Minibinder variants against a Natronoarchaeum protein

The target is an HTH DNA binding domain-containing protein from Natronoarchaeum.

Target sequence: MRYVRIALALPPERRHPMHQFVVESDEHGASRQLSWSVSVDGTISTVFRVEGDPDPYVDALDAVDSVRSYHVATAERGFYLYVREALPERDLELATALDRDGLLVVPPITYREDGRAEFSLAGEPAAVQDAVDAVPEPIDVDVLEIGRYRGQPFDRGGGLTDRQREAVRVAVECGYYESPREGTVEDVAAALSCSPGTAAEHLRKAESVVMDAVAGDRPDVPM

Starting binder sequence: GEEILKALEQILKEFSDRMIPKIIALMDSDDDEEARRAVKEYRAGKGILRRIVRAERRRVRRARQ

Co-folded model of the target and the binder:
């Protein structure tokens, strides 16, 4: 099954206040909307992952009139945010455009620092086209990618062999990919019970697969 | 001027309106290379048009100041 990756270029007046906060912040990265549910009373419950310090984010969030409640859970290099919010009319228009029979918005929805919201759509081409046609006029729609689901989980490493995947996991865990580097190829080799030359070969092949996937516009999936 | 900017913005809109349906239709194609090539060509063309529009917007904004 194929998917299409979409970007919505949101002008400032169409952005959620917290998306605009991220656009203006020097200290926060893109917000990733991981899960959401709309209640019959028009509220939305949403889980976000945000890069950066929660304290200034929460200070700004406290000023947002539509927010009913929230909870923050600290994580490495950022935080998770659970928010219950009344849907503003503008957000309802976009939600309605994407809430169609035969159409699936594939998480995450990434709210970028440049004011774009990026996500994937899976469904029939007619349903995708109807959703695009329903996006309100001031929002520019862009198509970034057409891709293919091949029965693997949504991750960037879906083309890796089992051995290559293990090598990457170990390398990340030992800090091999940190700058400055906290782990060595010897550390990876020890964890894999193989020679440093074999470990380097596994990592080089895995890196080729991942970098080809990134250049080939595979879906952005949180790791 | 403003007339040139409006014409350029219309050209960008017409390009998008013409091309996006063709790209979405390729979701049914079994030819992966055709789909990748079509998206690449669309993005290159749209990128050029966006840069032209952005440059003219800056020129118009400066002329008003």
């Amino acid at each position: 099954m194929r998917y299409v990756r979409i970007a919505l270029a949101l002008p400032p007046e169409r952005r959620h206040p917290m998306h605009q906060f991220v656009v203006e912040s020097d200290e926060h990265g893109a917000s990733r909307q991981l899960s959401w549910s709309v209640s019959v009373d028009g509220t939305i419950s949403t889980v976000f992952r945000v890069e950066g310090d929660p304290d200034p984010y929460v200070d700004a969030l406290d000023a947002v009139d539509s927010v009913r409640s929230y909870h923050v859970a600290t994580a490495e290099r950022g935080f998770y945010l659970y928010v219950r919010e009344a849907l503003p009319e503008r957000d309802l228009e976009l939600a309605t455009a994407l809430d169609r029979d035969g159409l699936l918005v594939v998480p995450p929805i990434t709210y970028r620092e440049d004011g774009r919201a990026e996500f994937s759509l899976a469904g029939e081409p007619a349903a995708v086209q109807d959703a695009v046609d329903a996006v309100p006029e001031p929002i520019d729609v862009d198509v970034l990618e057409i891709g293919r689901y091949r029965g693997q989980p949504f991750d960037r490493g879906g083309g890796l062999t089992d051995r290559q995947r293990e090598a990457v996991r170990v390398a990340v865990e030992c800090g091999y990919y940190e700058s400055p580097r906290e782990g060595t190829v010897e550390d990876v080799a020890a964890a894999l019970s193989c020679s440093p030359g074999t470990a380097a070969e596994h990592l080089r092949k895995a890196e080729s697969v991942v970098m080809d996937a990134v250049a080939g516009d595979r879906p952005d999936v949180p790791m | 001027g403003e007339e040139i900017l409006k014409a350029l913005e219309q050209i960008l809109k017409e390009f998008s309106d013409r091309m996006i349906p063709k790209i979405i239709a390729l979701m049914d194609s079994d030819d992966d290379e055709e789909a990748r090539r079509a998206v690449k060509e669309y993005r290159a063309g749209k990128g050029i048009l966006r840069r032209i529009v952005r440059a003219e917007r800056r020129r118009v904004r400066r002329a008003r100041q």

All structures and effects on binding described here are computed predictions, not laboratory measurements.

It seems from the prediction that the L26M/D30E variant binds about as strongly as the starting design. Binder positions 26, in helix 1, and 30, in the loop, only graze target R2, I146 and R148, before and after. Both replacements conserve side chain character at the interface's edge, which probably explains their lack of effect. The starting design remains the parent sequence, which changes only when a variant improves on it.

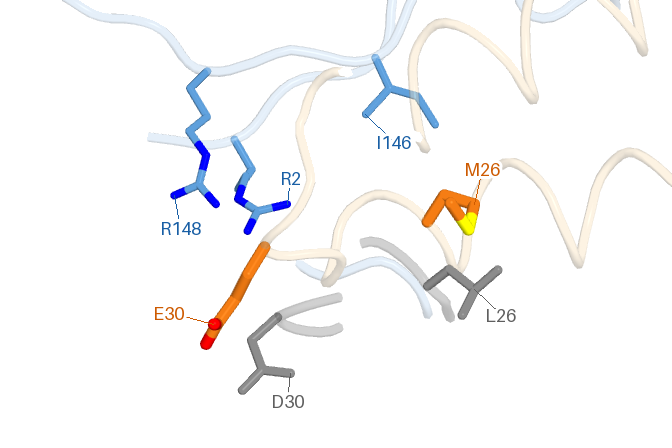
D30E and L26M beside target R2, I146 and R148, with old side chains gray, new ones orange and target residues blue. Here and below, any dashes link polar atoms that lie close in one sampled model; a bond that most other predictions lack is treated as absent in the text.

The P21F/A25L variant is one to drop, with far weaker predicted binding. In the parent's helix 1, P21 rests against target Q129 and A25 brushes target P125. The variant cannot be placed reliably on the target. There may be too little room for bulky side chains here, though neither replacement is tested alone.

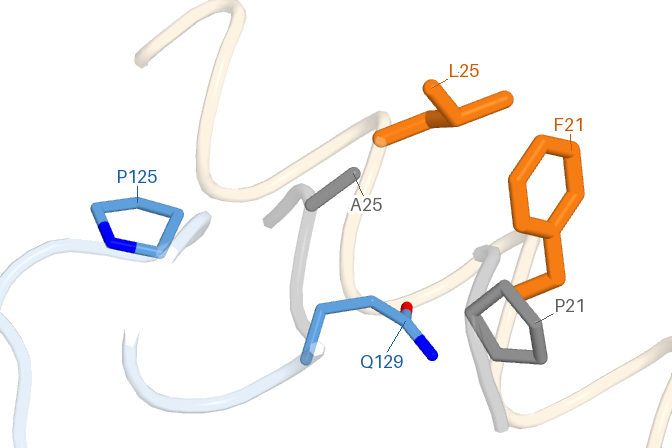
P21F and A25L near target P125 and Q129.

Predicted affinity for I23W/L26Q/M27Q: severely compromised. In helix 1 of the parent sequence, I23 lies against target V143 and I146, while M27 nestles among target R2, Y3, V4, P125 and V128. No dependable binding mode emerges for the variant. Tryptophan may crowd the first site, and polar glutamine may suit the second poorly; binder position 26 has little contact to lose.

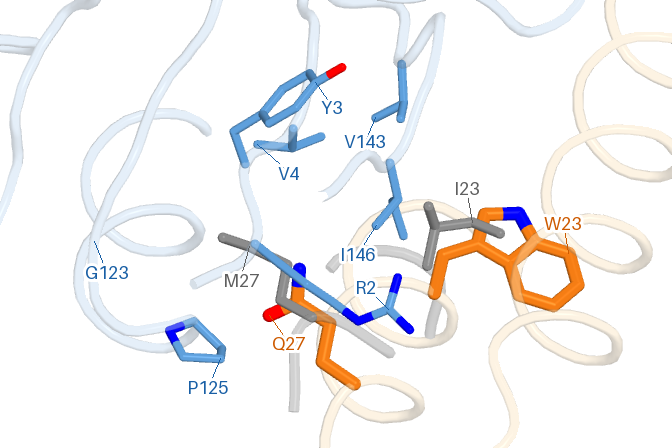
M27Q and I23W overlaid on the parent's pose, near target R2, V4, P125, V143 and I146.

If D32W, A35Q and K46F are engineered into helix 2, the target is expected to find the binder a much looser partner. The parent's D32 forms salt bridges with target R2 and R148, and its A35 lightly touches R2. Binder K46 pairs with target D140 and hydrogen bonds to the V141 backbone. Aromatic side chains cannot supply those charge pairs, a plausible reason why the variant's placement becomes uncertain.

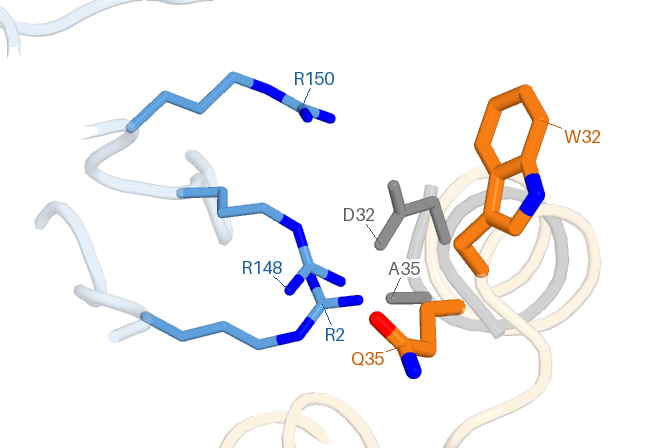
D32W and A35Q overlaid on the parent's pose, near target R2, R148 and R150.

It seems that the K13M/A35Y/Y42L variant, as modelled, binds far less strongly than the parent sequence. Binder K13 and A35 are peripheral, but Y42 in helix 2 lies across target D142 and V143, hydrogen bonding to the former and to the latter's backbone. Leucine offers neither ring nor hydroxyl. That loss could matter, as could bulk at 35, but no reliable complex is available to inspect.

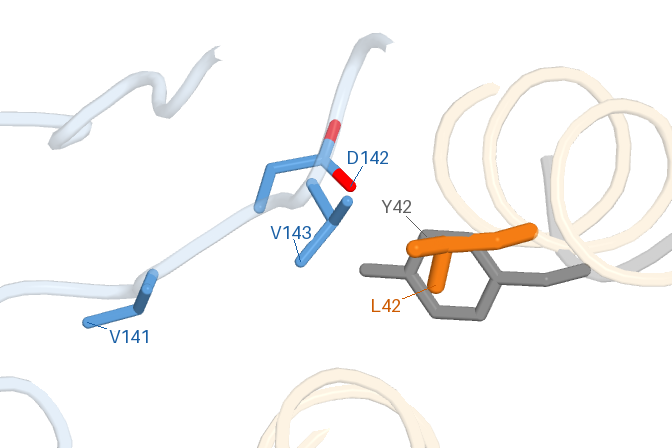
Y42L overlaid on the parent's pose, beside target V141, D142 and V143.

The K13F/I24L/A35G variant is dropped, as it is predicted to bind worse. In helix 1, L24 keeps the isoleucine's contacts with target V128 and Q129 but trades P125 for V4. Binder F13 finds no lasting partner, and G35 only skims target I146. Elsewhere, binder I23 loses target V143 and binder V39 loses target I146, suggesting that small changes in shape loosen the packing of both helices.

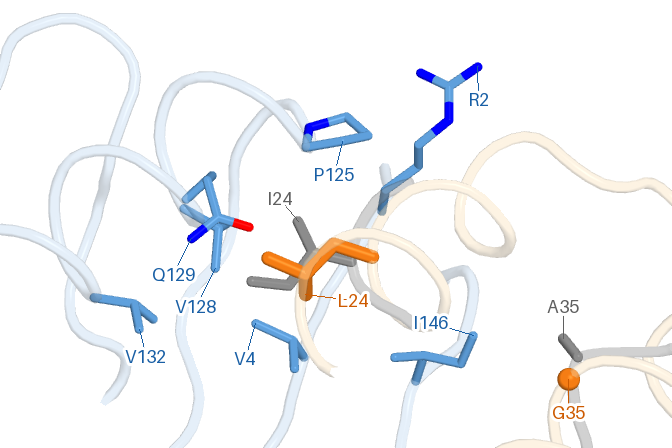
I24L and A35G with target V4, P125, V128, Q129 and I146.

Predicted affinity for D31F/K46M: severely compromised. The variant has no well-defined position on the target. In the parent, loop residue D31 hardly reaches target R2, whereas K46 engages target D140 and the V141 backbone. Methionine has roughly lysine's length without its charged amine, making K46M the likelier cause, although phenylalanine in the loop may also hurt.

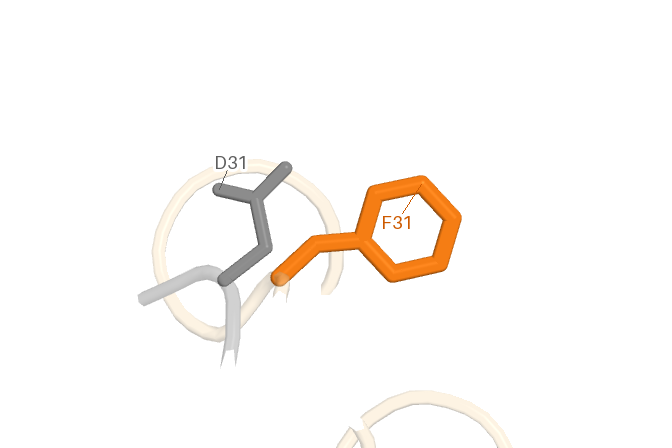
D31F overlaid on the parent's pose, with no target residue near enough to draw.

If D28H and V39A are introduced, the target is predicted to find the binder a far looser partner. The parent's D28 ends helix 1 against target P125, near the like-charged E124, and its V39 in helix 2 covers target I146. Histidine should ease the repulsion, yet no convincing complex results. Its ring may fit poorly, or alanine may leave a hydrophobic gap.

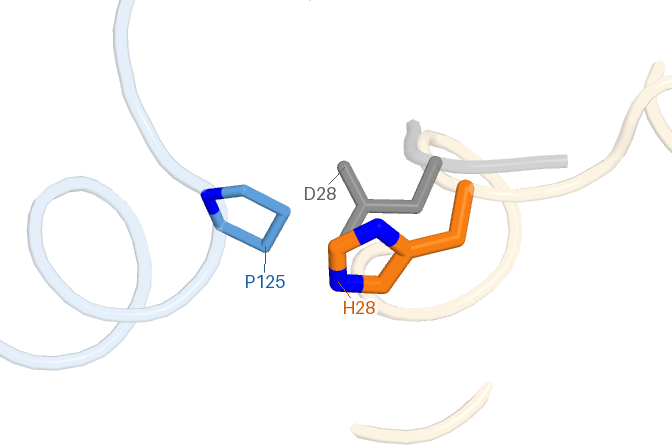
D28H overlaid on the parent's pose, next to target P125.

It seems from the prediction that the I24N/R50F variant binds much less strongly than the parent sequence. Binder I24 normally sits against target P125, V128 and Q129, while R50 in helix 2 forms salt bridges with target D140 and D142. The variant's contacts are too uncertain to read, but both replacements look mismatched: a polar amide for a largely hydrophobic site, and an uncharged ring for an acidic one.

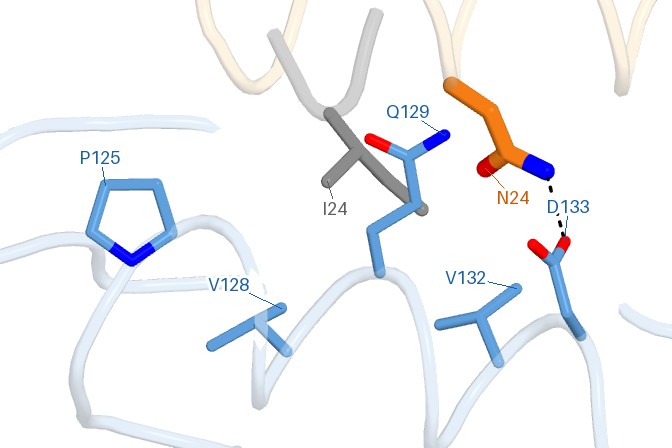
I24N with target P125, V128, Q129 and V132.

The I23K/R43H variant is one to discard, with far worse computed binding. In the parent, I23 contacts target V143 and I146, and R43 in helix 2 leans on target L144. The variant settles into no trustworthy arrangement. Burying lysine's charge against hydrophobic residues is probably costly, and histidine may lack arginine's reach.

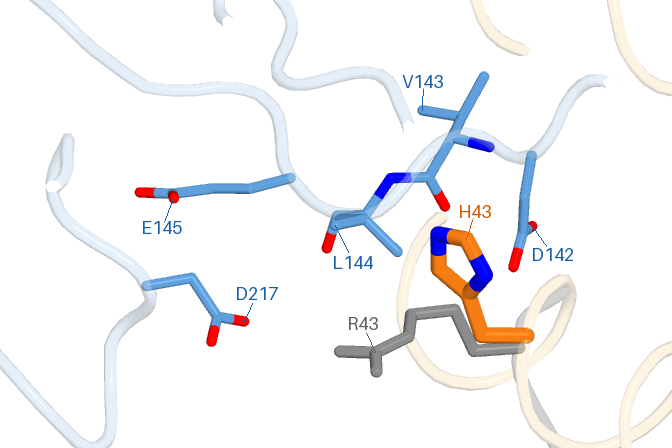
R43H overlaid on the parent's pose, near target D142, V143, L144 and E145.

Predicted affinity for P21A/V39L: improved. Where binder V39 meets only target I146, the longer leucine spreads across V143, L144, E145 and I146. Binder A21 gives up most of the contact with target Q129, but removing a proline may regularize helix 1. Along that helix, I24 gains target V132, L26 gains a backbone hydrogen bond to target R2, and M27 shifts from target P125 to A122. Binder R43 stops packing against target L144, and R50 loses its bridge to target D142. Either replacement could be responsible, and both enter the parent sequence.

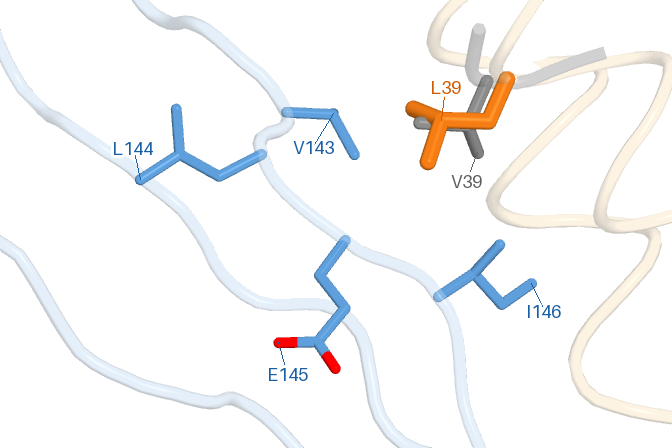
V39L against target V143, L144, E145 and I146.

If I20R and A21G are built into helix 1 of this new parent, the target is expected to find it a looser partner. R20 retains the isoleucine's contacts with target V141 and V143, adding V132 and a hydrogen bond to the V141 backbone, while G21 still only brushes target Q129. However, binder I24, D32 and L39 lose packing against target V132, R148 and I146, respectively. Arginine may displace its neighbours, and glycine may soften the helix.

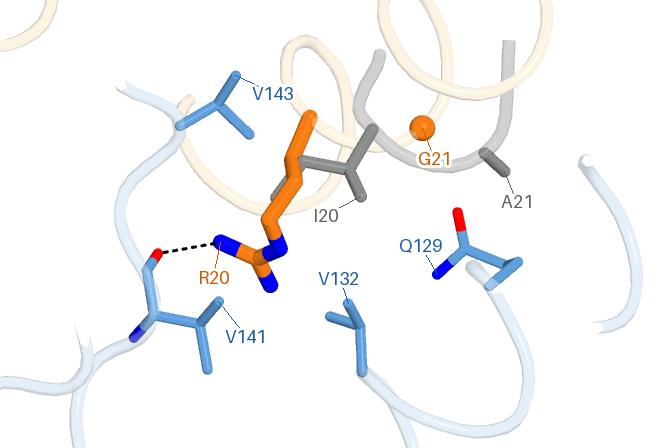
I20R and A21G with target Q129, V132, V141 and V143.

It seems that the D28N/A35D variant, as modelled, binds more strongly than the parent sequence. In helix 2, D35 keeps the alanine's contact with target I146 and forms a salt bridge to target R2, which binder D32 relinquishes. N28 stays against target P125, now without a charge. Binder M27 returns to P125, and R50 regains target D142. The new charge pair is a plausible contributor, though it is not isolated from D28N. Both replacements are carried forward.

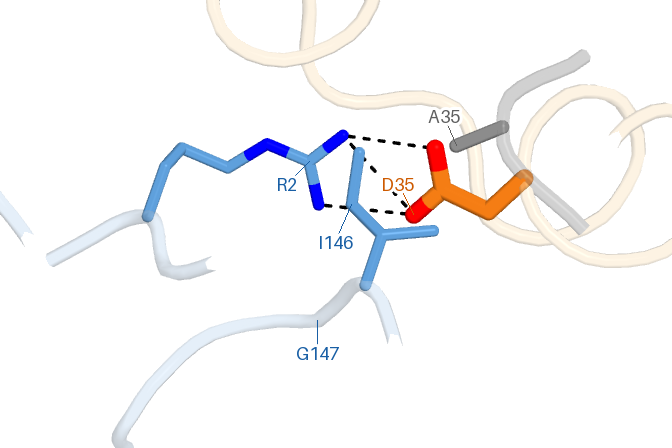
A35D beside target R2, I146 and G147.

The M27I/D32N/L39V variant is dropped, its predicted binding being far worse. No reliable complex is obtained. Branched isoleucine may not fit where binder M27 reaches among target R2, Y3, V4, P125 and V128, and neutral N32 cannot keep the salt bridge to target R148. Valine shortens the side chain facing target L144, but it is tolerated in the starting design, so the other replacements look more suspect.

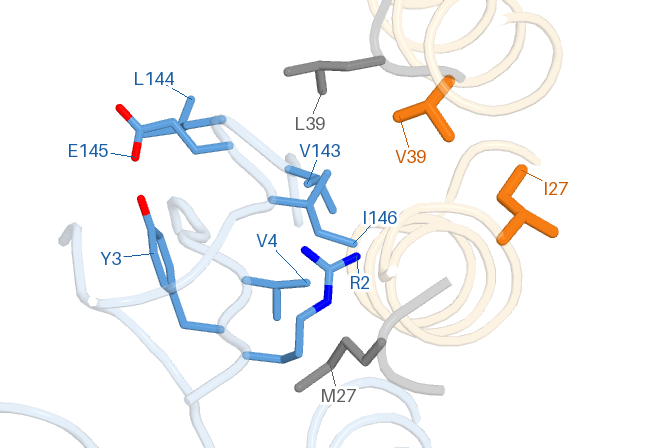
M27I and L39V overlaid on the parent's pose, near target R2, Y3, V4, L144 and I146.

Predicted affinity for A38V/R43K/E56Q: improved. All lie in helix 2. K43 preserves the arginine's hydrogen bond to the target L144 backbone, and adds packing against that residue and a salt bridge to target E173. Binder positions 38 and 56 make no persistent target contact before or after. The contacts thus point to lysine, although effects within the binder cannot be excluded. This variant becomes the parent sequence.

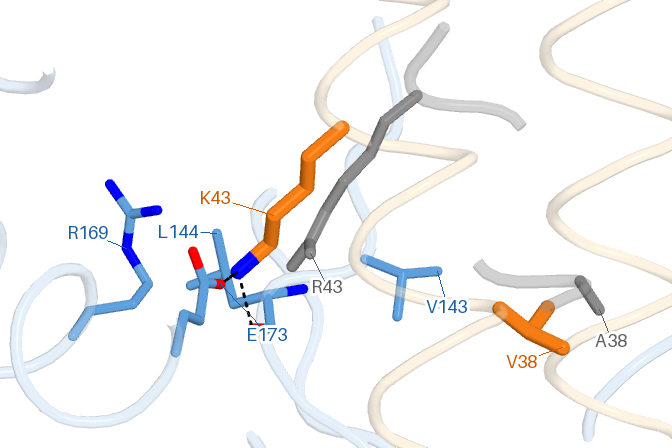
R43K and A38V with target V143, L144, R169 and E173.

If L26M and R50Y are engineered into this binder, the target is predicted to find it a much looser partner. The parent's L26 touches target I146 and makes a backbone hydrogen bond to R2, while its R50 pairs with target D140 and D142. The variant docks differently, with M26 against target M1, G102, L103 and L104, and Y50 disengaged. Since L26M is tolerated in an earlier background, losing the arginine's charge is the likelier cause.

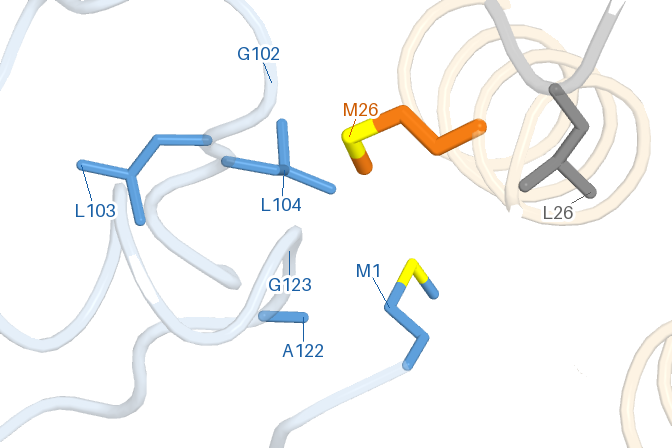
L26M with the old binder overlaid on the new pose, near target M1, G102, L103 and L104.

It seems from the prediction that the D35K/K43R variant binds far less strongly than the parent sequence. K35 still contacts target I146 but puts a positive charge beside target R2, turning attraction into repulsion. Binder L26 and M27 lose their hold on R2, although binder D30 picks it up. R43 keeps the hydrogen bond to target L144 but loses the packing and the E173 bridge. Earlier parents accommodate R43, so the charge reversal probably matters more.

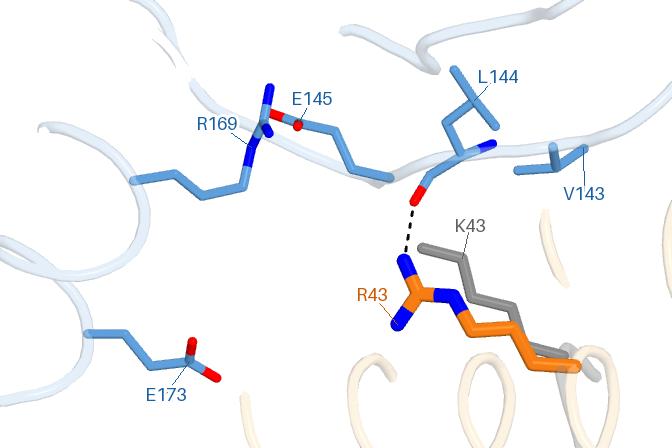
K43R with target V143, L144, E145 and E173.

The M27W/D35W/R36K variant is one to drop, with far weaker computed binding. W27 keeps the methionine's partners and adds hydrogen bonds to target R2 and G123. W35 lies against target R2 and I146 but forfeits the salt bridge, and position 36 stays out of contact. Binder L26, N28 and L39 lose contacts with target R2, P125 and L144, respectively, and binder R50 approaches the like-charged target R116. The large rings may gain local contact at the expense of overall fit.

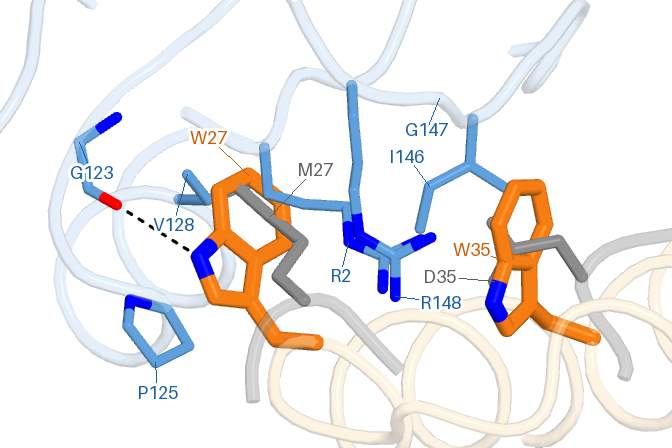
M27W and D35W with target R2, G123, P125, V128 and I146.

The best design overall carries P21A, D28N, A35D, A38V, V39L, R43K and E56Q. It is predicted to bind far better than the starting design, and its interface is modelled with confidence.

Final binder sequence: GEEILKALEQILKEFSDRMIAKIIALMNSDDDEEDRRVLKEYKAGKGILRRIVRAQRRRVRRARQ

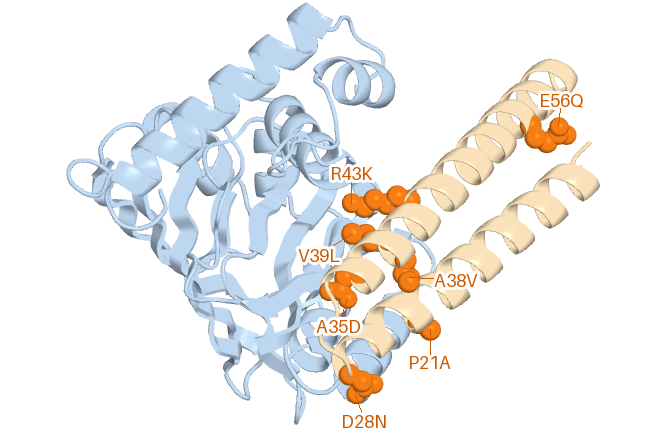
The final complex, with the target pale blue, the binder pale orange and side chains that differ from the start as orange spheres.

The predictions favor a hydrophobic face of moderately sized side chains on helix 1. Binder I20 and I23 cover target V141, V143 and I146, I24 meets the target helix from P125 to V132, and M27 reaches between that helix and the target's R2 to V4 strand. On helix 2, they favor leucine at 39 against target L144 and E145, and tyrosine at 42 hydrogen bonding to target D142 and V143.

Around this core, they favor complementary charges. Acidic binder residues at 30, 32 and 35 face the target's basic R2, R148 and R150. Binder K46 and R50 face target D140 and D142, while K43 and K13 reach target E173 and E137, respectively. Alanine at 21 and asparagine at 28 also accompany predicted gains.

Because replacements come in groups, individual preferences remain inferences. With that caveat, the predictions disfavor polar or charged residues at binder positions 20, 23, 24 and 27, large rings at 21, 23, 27 and 35, a positive charge at 35, and loss of charge at 32, 46 or 50.